Mutating a minibinder against an Actinoplanes RNA 2',3'-cyclic phosphodiesterase

The target was RNA 2',3'-cyclic phosphodiesterase from Actinoplanes.

Target sequence: MSLFVAIFPPEDVRRDLASSVPGIRSRADKWHVTLAFLGDADPALVAPALGQASLGDPFTLRLTGGGRFRSVVWAGLGGDVASLGALRDRVVGCLAGFPIDDRDFQPHLTVSYRYSASILNGLADYAGPEWWVRGVSLVRSAEGTYSRIGEWTLP

Starting binder sequence: MSEEEKKEAEAFAKAYREEAEKFNEEHGFDFEYDDDAEQLLNFDEVLKAQPGISIEFLLEEVLEELLDELEELLEERNQ

A model of the two together, with the target as the first chain:
């Protein structure tokens, strides 16, 4: 079981990526931008901490380009990446009492955990539609299945 | 990676190979998996690039992706 805080792109953004880059094997409804991993932290303690936080104003993102961490292939983020970084900093800050790794943030949206040059090359020219980030989710993952156990809107 | 994480990755890589071999034998496919299994032993850079990620989370996602791919291969055959 793993707990994390993430942004999920809306269905139209997911559909655009899936139709534009053939061969992506991962499930589009699991695509996300992780803000913080919390391991085995207790959701009953994490959720109130997030609920007390000021997470800043809504901002826009888009999926653009691609990259990899060895075998992991991901779509890149564009748009208001400064606000994305600020959002991540606020999330980490409000969860300082938990075992959080606060190293440099490298925002990405993983599309494949198995390396594929074809997917990576398809991402290189990809430029997706903008969307408004209006909230964050607290997610529990067990055996690859996600449960969104809390959601918080940006004002 | 720690020694415990290496042992977990090795056990998972073995299970990954066994699942792919079982699929190939059961359904008559020649799904290629050796490069994938080797990559599982080299997750150190992946773990370092994603602050706070656990090897357990990563391995669960890798397994889910394998199983989804195998299911798609079978569905395409049966079309």
């Amino acid at each position: 079981m793993s707990l994390f805080v993430a942004i999920f792109p809306p269905e139209d953004v997911r559909r655009d990526l899936a139709s534009s880059v053939p061969g992506i094997r991962s499930r589009a409804d699991k695509w996300h931008v992780t803000l913080a991993f919390l391991g085995d932290a207790d959701p009953a303690l994490v959720a109130p901490a997030l609920g007390q936080a000021s997470l800043g104003d809504p901002f826009t993102l888009r999926l653009t380009g691609g990259g990899r961490f060895r075998s992991v292939v991901w779509a890149g983020l564009g748009g208001d990446v400064a606000s994305l970084g600020a959002l991540r900093d606020r999330v980490v800050g409000c969860l300082a009492g938990f075992p959080i790794d606060d190293r440099d943030f490298q925002p990405h949206l993983t599309v494949s955990y198995r390396y594929s040059a074809s997917i990576l090359n398809g991402l290189a020219d990809y430029a997706g539609p903008e969307w408004w980030v209006r909230g964050v989710s607290l997610v529990r993952s067990a055996e690859g299945t996600y449960s969104r156990i809390g959601e918080w809107t940006l004002p | 990676m720690s020694e415990e994480e290496k042992k977990e990755a090795e056990a998972f890589a073995k299970a990954y190979r066994e699942e792919a071999e079982k699929f190939n034998e059961e359904h008559g496919f020649d799904f290629e998996y050796d490069d994938d299994a080797e990559q599982l032993l080299n997750f150190d850079e992946v773990l370092k690039a994603q602050p706070g990620i656990s090897i357990e989370f990563l391995l669960e996602e890798v397994l889910e992706e394998l199983l989804d791919e195998l299911e798609e291969l079978l569905e395409e055959r049966n079309q």

All structures and effects described here were computed, and none was confirmed by experiment.

The I53M/F57N/E65D mutant, set against the starting sequence, was predicted to be a far weaker binder. Originally, the binder's loop residue I53 had leaned on target F37, while F57, in helix 3, lay against target S2, F4, F37, S141 and Y146. Further along that helix, E65 had hydrogen-bonded to target S112 and the backbone of Y113. The mutant could not be placed reliably, so its contacts were unknown. A small, polar asparagine probably made a poor substitute for a ring among aromatic neighbors.

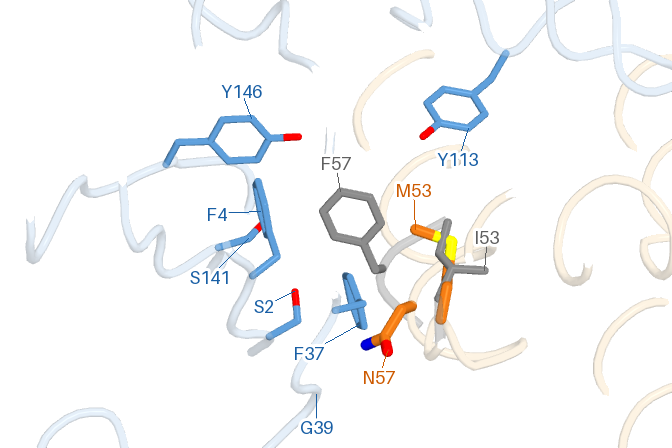
F57N and I53M near target F4, F37 and Y146, with old side chains in gray, new ones in orange and target residues in blue. The close-ups each come from a single predicted structure, whose polar contacts are dashed; the discussion ignores those that don't recur across predictions.

With just I53M/F57N, the binder was again expected to bind much worse. No dependable pose emerged even with binder E65 intact, so these mutations beside target F37 sufficed for a large loss, though their shares could not be separated.

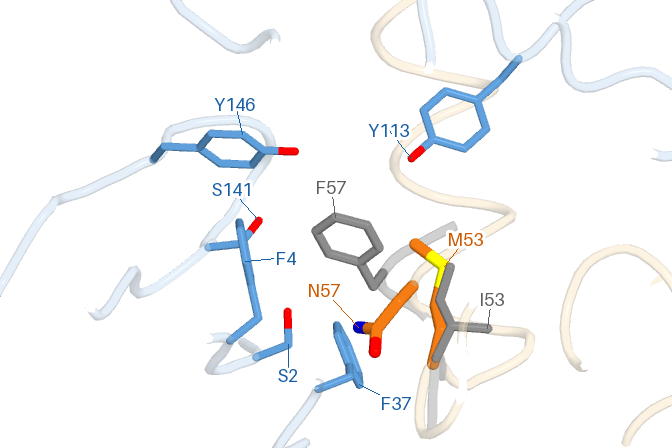
F57N and I53M with target S2, F4, F37, Y113, S141 and Y146.

Where F57M/E65D/D68W was made, predicted affinity fell steeply. The binder's M57 reached the same target residues as the phenylalanine had. D65, shorter than glutamate by one carbon, let go of target S112 and Y113 and formed salt bridges with R25 and R114. W68 lay against target R25 and S26, where the aspartate had only grazed R27. The new salt bridges may have been a poor trade, but methionine could also have filled the aromatic site less well than a ring. The starting sequence was kept.

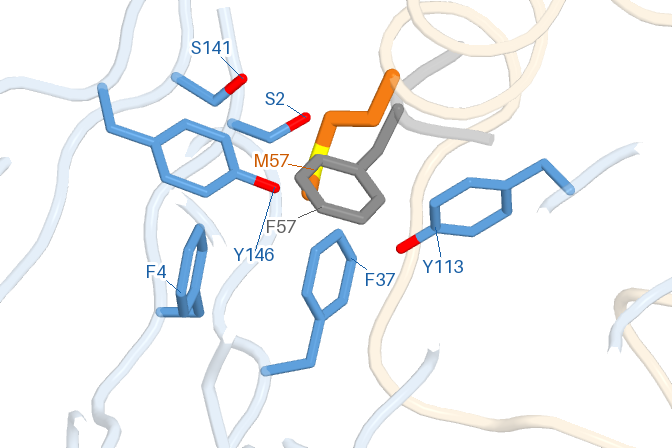
F57M among target S2, F4, F37, Y113, S141 and Y146.

The A15K/E72Q mutant was modelled as a far stronger binder than the starting sequence. Position 15, in helix 1, had no lasting target contact before or after. In helix 3, E72 had also lacked one, but Q72 hydrogen-bonded to both the side chain and the backbone of target R25. An amide can donate hydrogen bonds as well as accept them, which may explain this, although A15K was not tested separately. Binder F31 also gained contact with target R114, and the backbone of binder G52 bonded to target D101. This mutant became the parent sequence, the base for subsequent mutations.

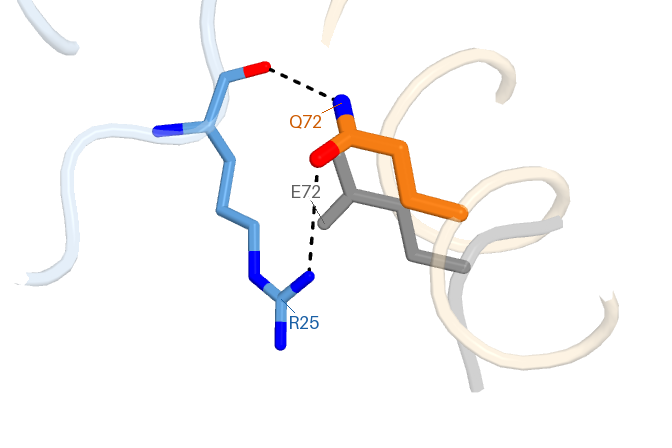
E72Q beside target R25.

With Y16H/A49S, the binder was predicted to bind much worse than the parent sequence. Y16, in helix 1, had brushed target R114, whereas histidine made no persistent contact, and binder F31 and E65 also lost interactions with R114. In helix 2, S49 still rested on target F69, as alanine had. A hydroxyl may have suited that nonpolar ring poorly, or the tyrosine may have helped organize the binder around R114.

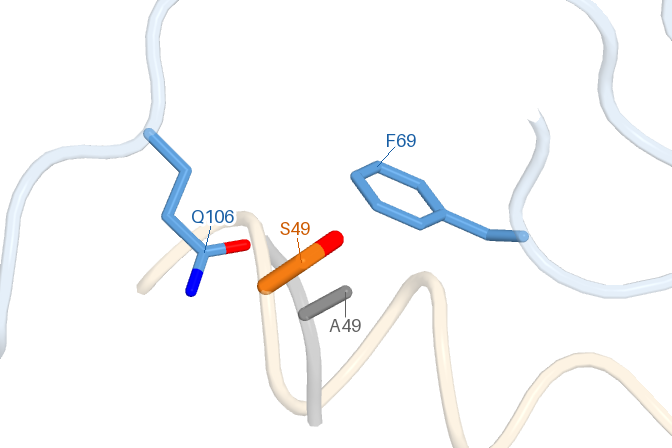
A49S with target F69 and Q106.

Where E60L/E69A was made, computed affinity dropped sharply, and the binder's position became uncertain. In the parent sequence, E60 had hydrogen-bonded to the backbone of target E143, while E69 lay along target R25 and formed a salt bridge with R114. Leucine and alanine side chains can do neither kind of polar bonding, so helix 3 plausibly lost anchors at separate points.

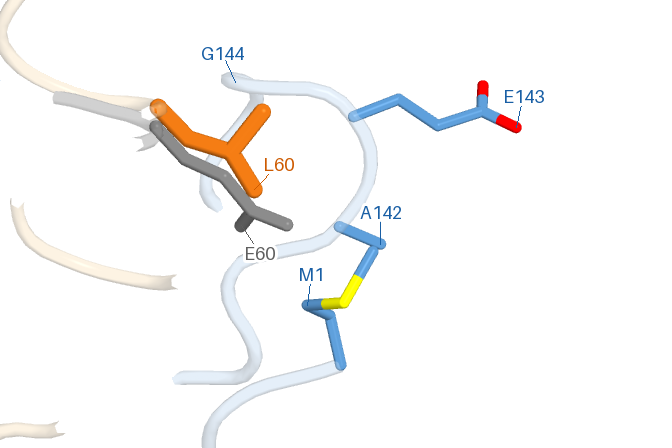
E60L near target M1, A142, E143 and G144.

The F31Q/I53R/E61L mutant was a far weaker predicted binder than the parent sequence and had no trustworthy pose. The binder's loop residues F31 and I53 had rested against target R114 and F37, respectively. E61, in helix 3, had formed a salt bridge with target K30, hydrogen-bonded to Y146 and touched Y113. Leucine could supply neither the charge nor the hydrogen bond, and the loop mutations put polar groups in place of hydrophobic ones. Any of them could have been costly.

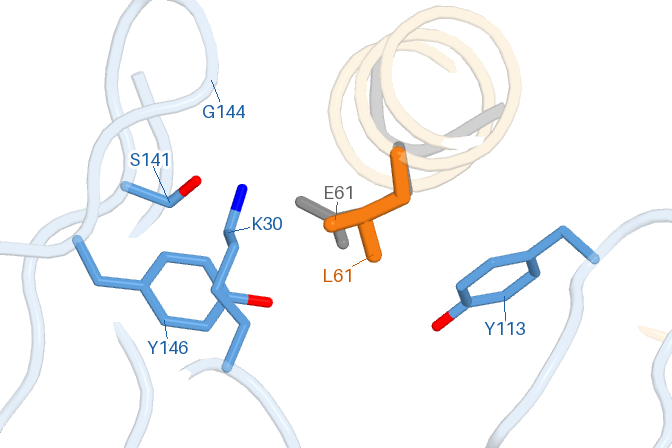
E61L with target K30, Y113, S141, G144 and Y146.

Given L58V/E61N, the binder was expected to bind much worse. In helix 3, the shorter V58 hardly reached target Y113, which leucine had lain against. N61 still touched Y113 but lost the salt bridge to target K30 and the hydrogen bond to Y146. Binder E64 picked up salt bridges with target K30 and R27, evidently without making up the loss. Together with the preceding mutant, this suggested that position 61 needed glutamate's reach and charge. The parent sequence stayed unchanged.

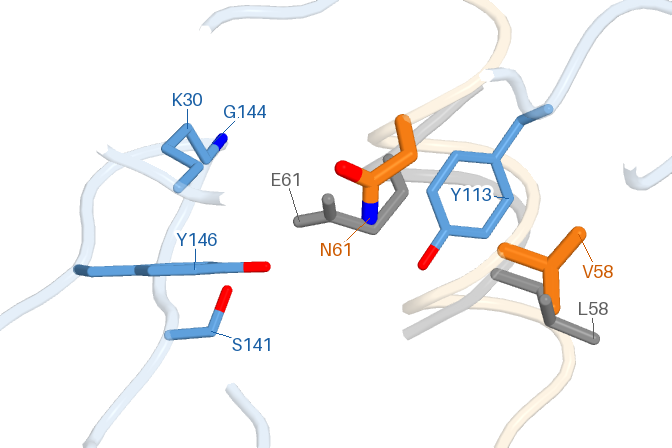
E61N and L58V near target K30, Y113 and Y146.

Where H27Y/D44E/E65Q was made, predicted affinity climbed. Binder positions 27 and 44, in helices 1 and 2, had no regular target contact in either form. Q65 kept the hydrogen bonds to target S112 and the Y113 backbone, but lost the one to the R114 backbone. Glutamine matches glutamate's length, so reach seemed to matter more than charge here, consistent with D65 having left this site. Helix 2 also engaged target R70 more closely, through a salt bridge from E38, packing by L41 and a hydrogen bond from N42. No single mutation could be credited, and all were carried into the new parent sequence.

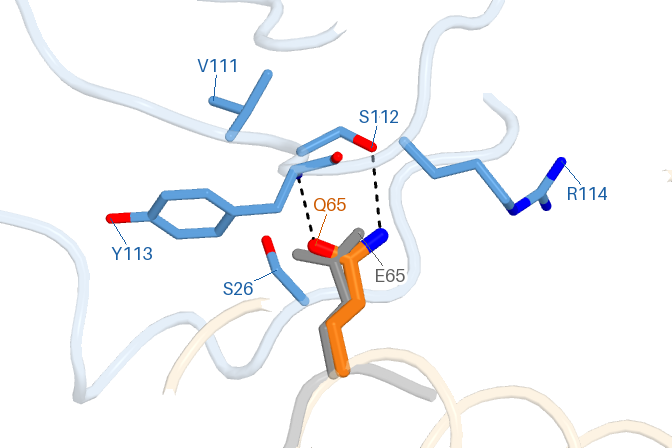
E65Q with target S26, V111, S112, Y113 and R114.

The Y16F/F31I/E69P mutant, set against this parent sequence, was modelled as a far weaker binder, with no reliable placement. Binder Y16, F31 and E69 had all met target R114, through a glancing touch, ring packing and a salt bridge, respectively. The mutations removed a hydroxyl, a ring and a charge from around that arginine. Proline also lacks the backbone NH that a helix needs, so it may have bent helix 3.

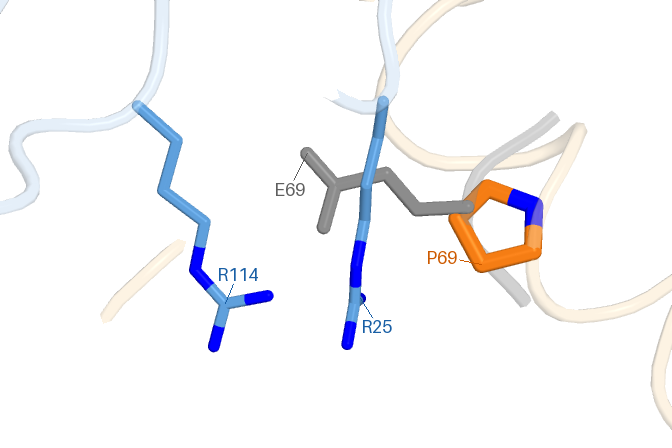
E69P beside target R25 and R114.

With K6L/D34P/F43L, the binder was predicted to bind better. These positions, in helix 1, a loop and helix 2, made no sustained target contact before or after, so the contacts did not explain the gain. An effect on the binder's own fold was possible, such as proline stiffening the loop. This mutant became the parent sequence.

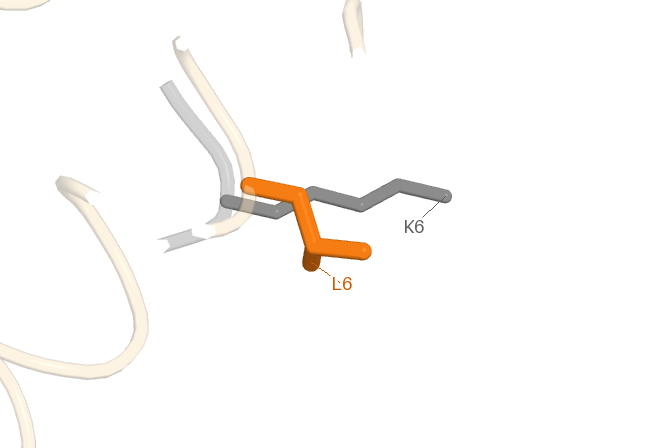
K6L, with no target residue near enough to be drawn.

Where P51E/F57E was made, predicted affinity plunged, and the complex could not be modelled with confidence. The binder's loop residue P51 had sat against target D101 and R103, and F57 against target S2, F4, F37 and S141. Glutamate at 57 would have put a charge among aromatic rings, while at 51 it would have loosened the loop and might have been repelled by D101.

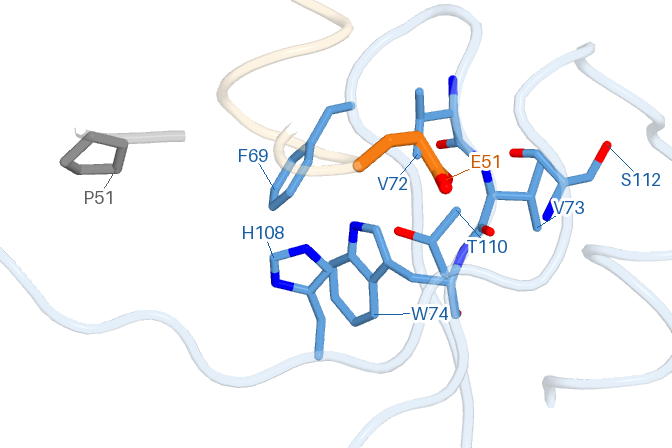
P51E, with the mutant laid onto the earlier design's pose, near target F69, V72, W74 and H108.

The Q50E/F57I/V62W mutant was computed to be a far weaker binder than the parent sequence. In the loop, E50 still touched target H108 but lost glutamine's hydrogen bond to it and its contact with F69. I57 kept target S2 and S141 but no longer reached F4 or F37, suggesting that hydrophobicity alone was not enough there. W62, in helix 3, added target V72 to valine's contact with Y113, although its bulk may have disturbed the fit.

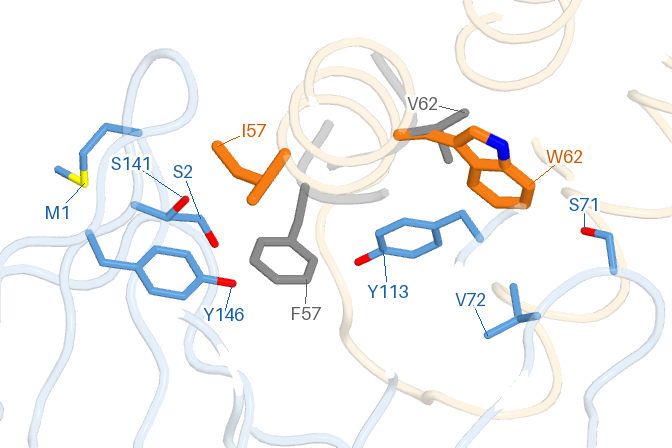
F57I and V62W with target M1, S2, S71, V72, Y113, S141 and Y146.

Given Q50E/L59I, the binder was expected to bind about equally well. This time E50 kept the hydrogen bond to target H108, as a carboxylate can with histidine, and exchanged contact with target F69 for F37. Position 59, in helix 3, stayed clear of the target. Q50E thus appeared tolerable, which pointed to F57I or V62W as the likelier cause of the previous loss. The parent sequence was retained.

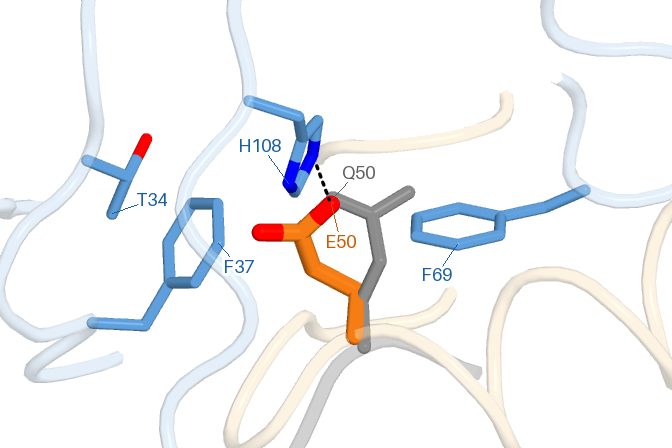
Q50E among target T34, F37, F69 and H108.

Where L58Y/E64P was made, modelled affinity fell a long way. The binder's Y58 only skimmed target Y113, as valine had, hinting that leucine's shape suited this spot better than a smaller or larger side chain. P64 lost glutamate's contact with target G144 and may have distorted helix 3, since nearby binder E60 also lost its bond to the target E143 backbone.

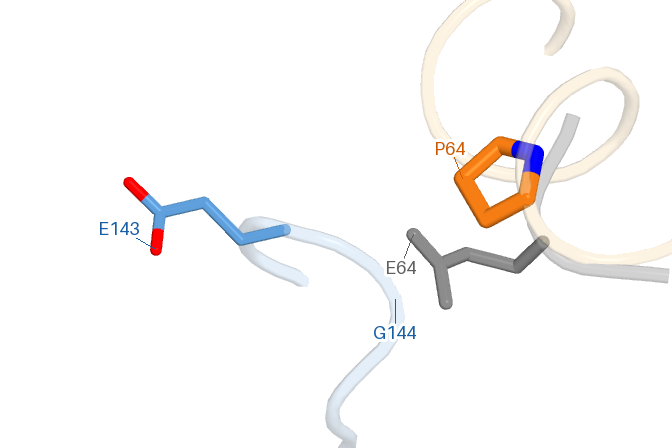
E64P beside target E143 and G144.

The P51A/G52E/L73A mutant, set against the parent sequence, was a far weaker predicted binder. A51 exchanged proline's packing against target D101 and R103 for a backbone hydrogen bond to R103. E52 lost glycine's backbone bond to target D101 and only brushed F37, R88, D101 and F105. In helix 3, A73 gave up leucine's faint contact with target R25. Proline and glycine favor distinctive backbone angles, so replacing both probably reshaped the loop.

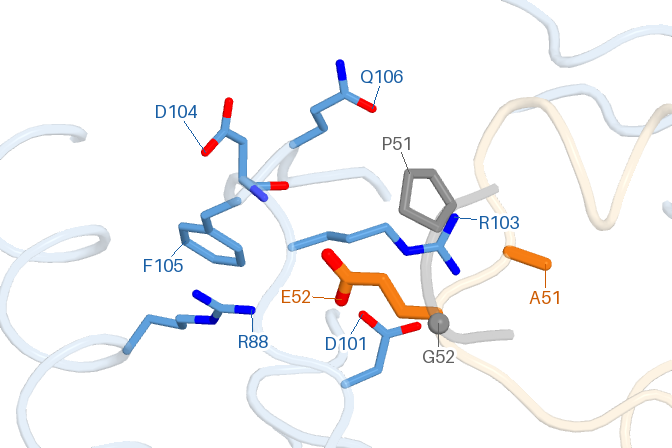
P51A and G52E, with the old binder laid onto the new pose, near target R88, D101, R103 and F105.

The best design overall was therefore the parent sequence carrying K6L/A15K/H27Y/D34P/F43L/D44E/E65Q/E72Q. It had a confidently modelled interface and was predicted to bind far better than the starting binder.

Final binder sequence: MSEEELKEAEAFAKKYREEAEKFNEEYGFDFEYPDDAEQLLNLEEVLKAQPGISIEFLLEEVLEQLLDELEQLLEERNQ

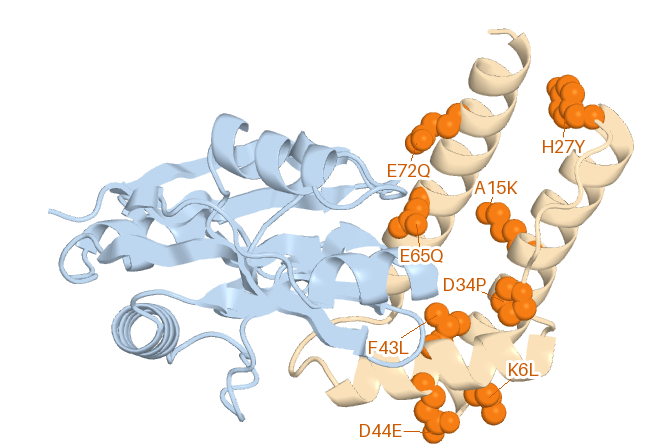
The final complex, with the target in pale blue, the binder in pale orange and side chains that differ from the start as orange spheres.

Although mutations always came in groups, the predictions favored a consistent set of features. Binder helix 3 carried much of the interface, with phenylalanine at 57 against target F4 and F37, and leucine at 58 and valine at 62 against target Y113. Glutamates were favored at 60, 61 and 69, facing the target's E143 backbone, K30 and Y146, and R114, respectively. Glutamines suited 65, beside target S112, and 72, beside target R25.

Elsewhere, the predictions favored keeping binder P51, G52 and I53 in the loop, F31 against target R114, and A49 against target F69, with helix 2 close to target R70. Position 50 accepted glutamine or glutamate as a partner for target H108. They argued against replacing the ring at 57, especially with a polar or charged group, shortening the side chains at 61 and 65, or putting proline into helix 3.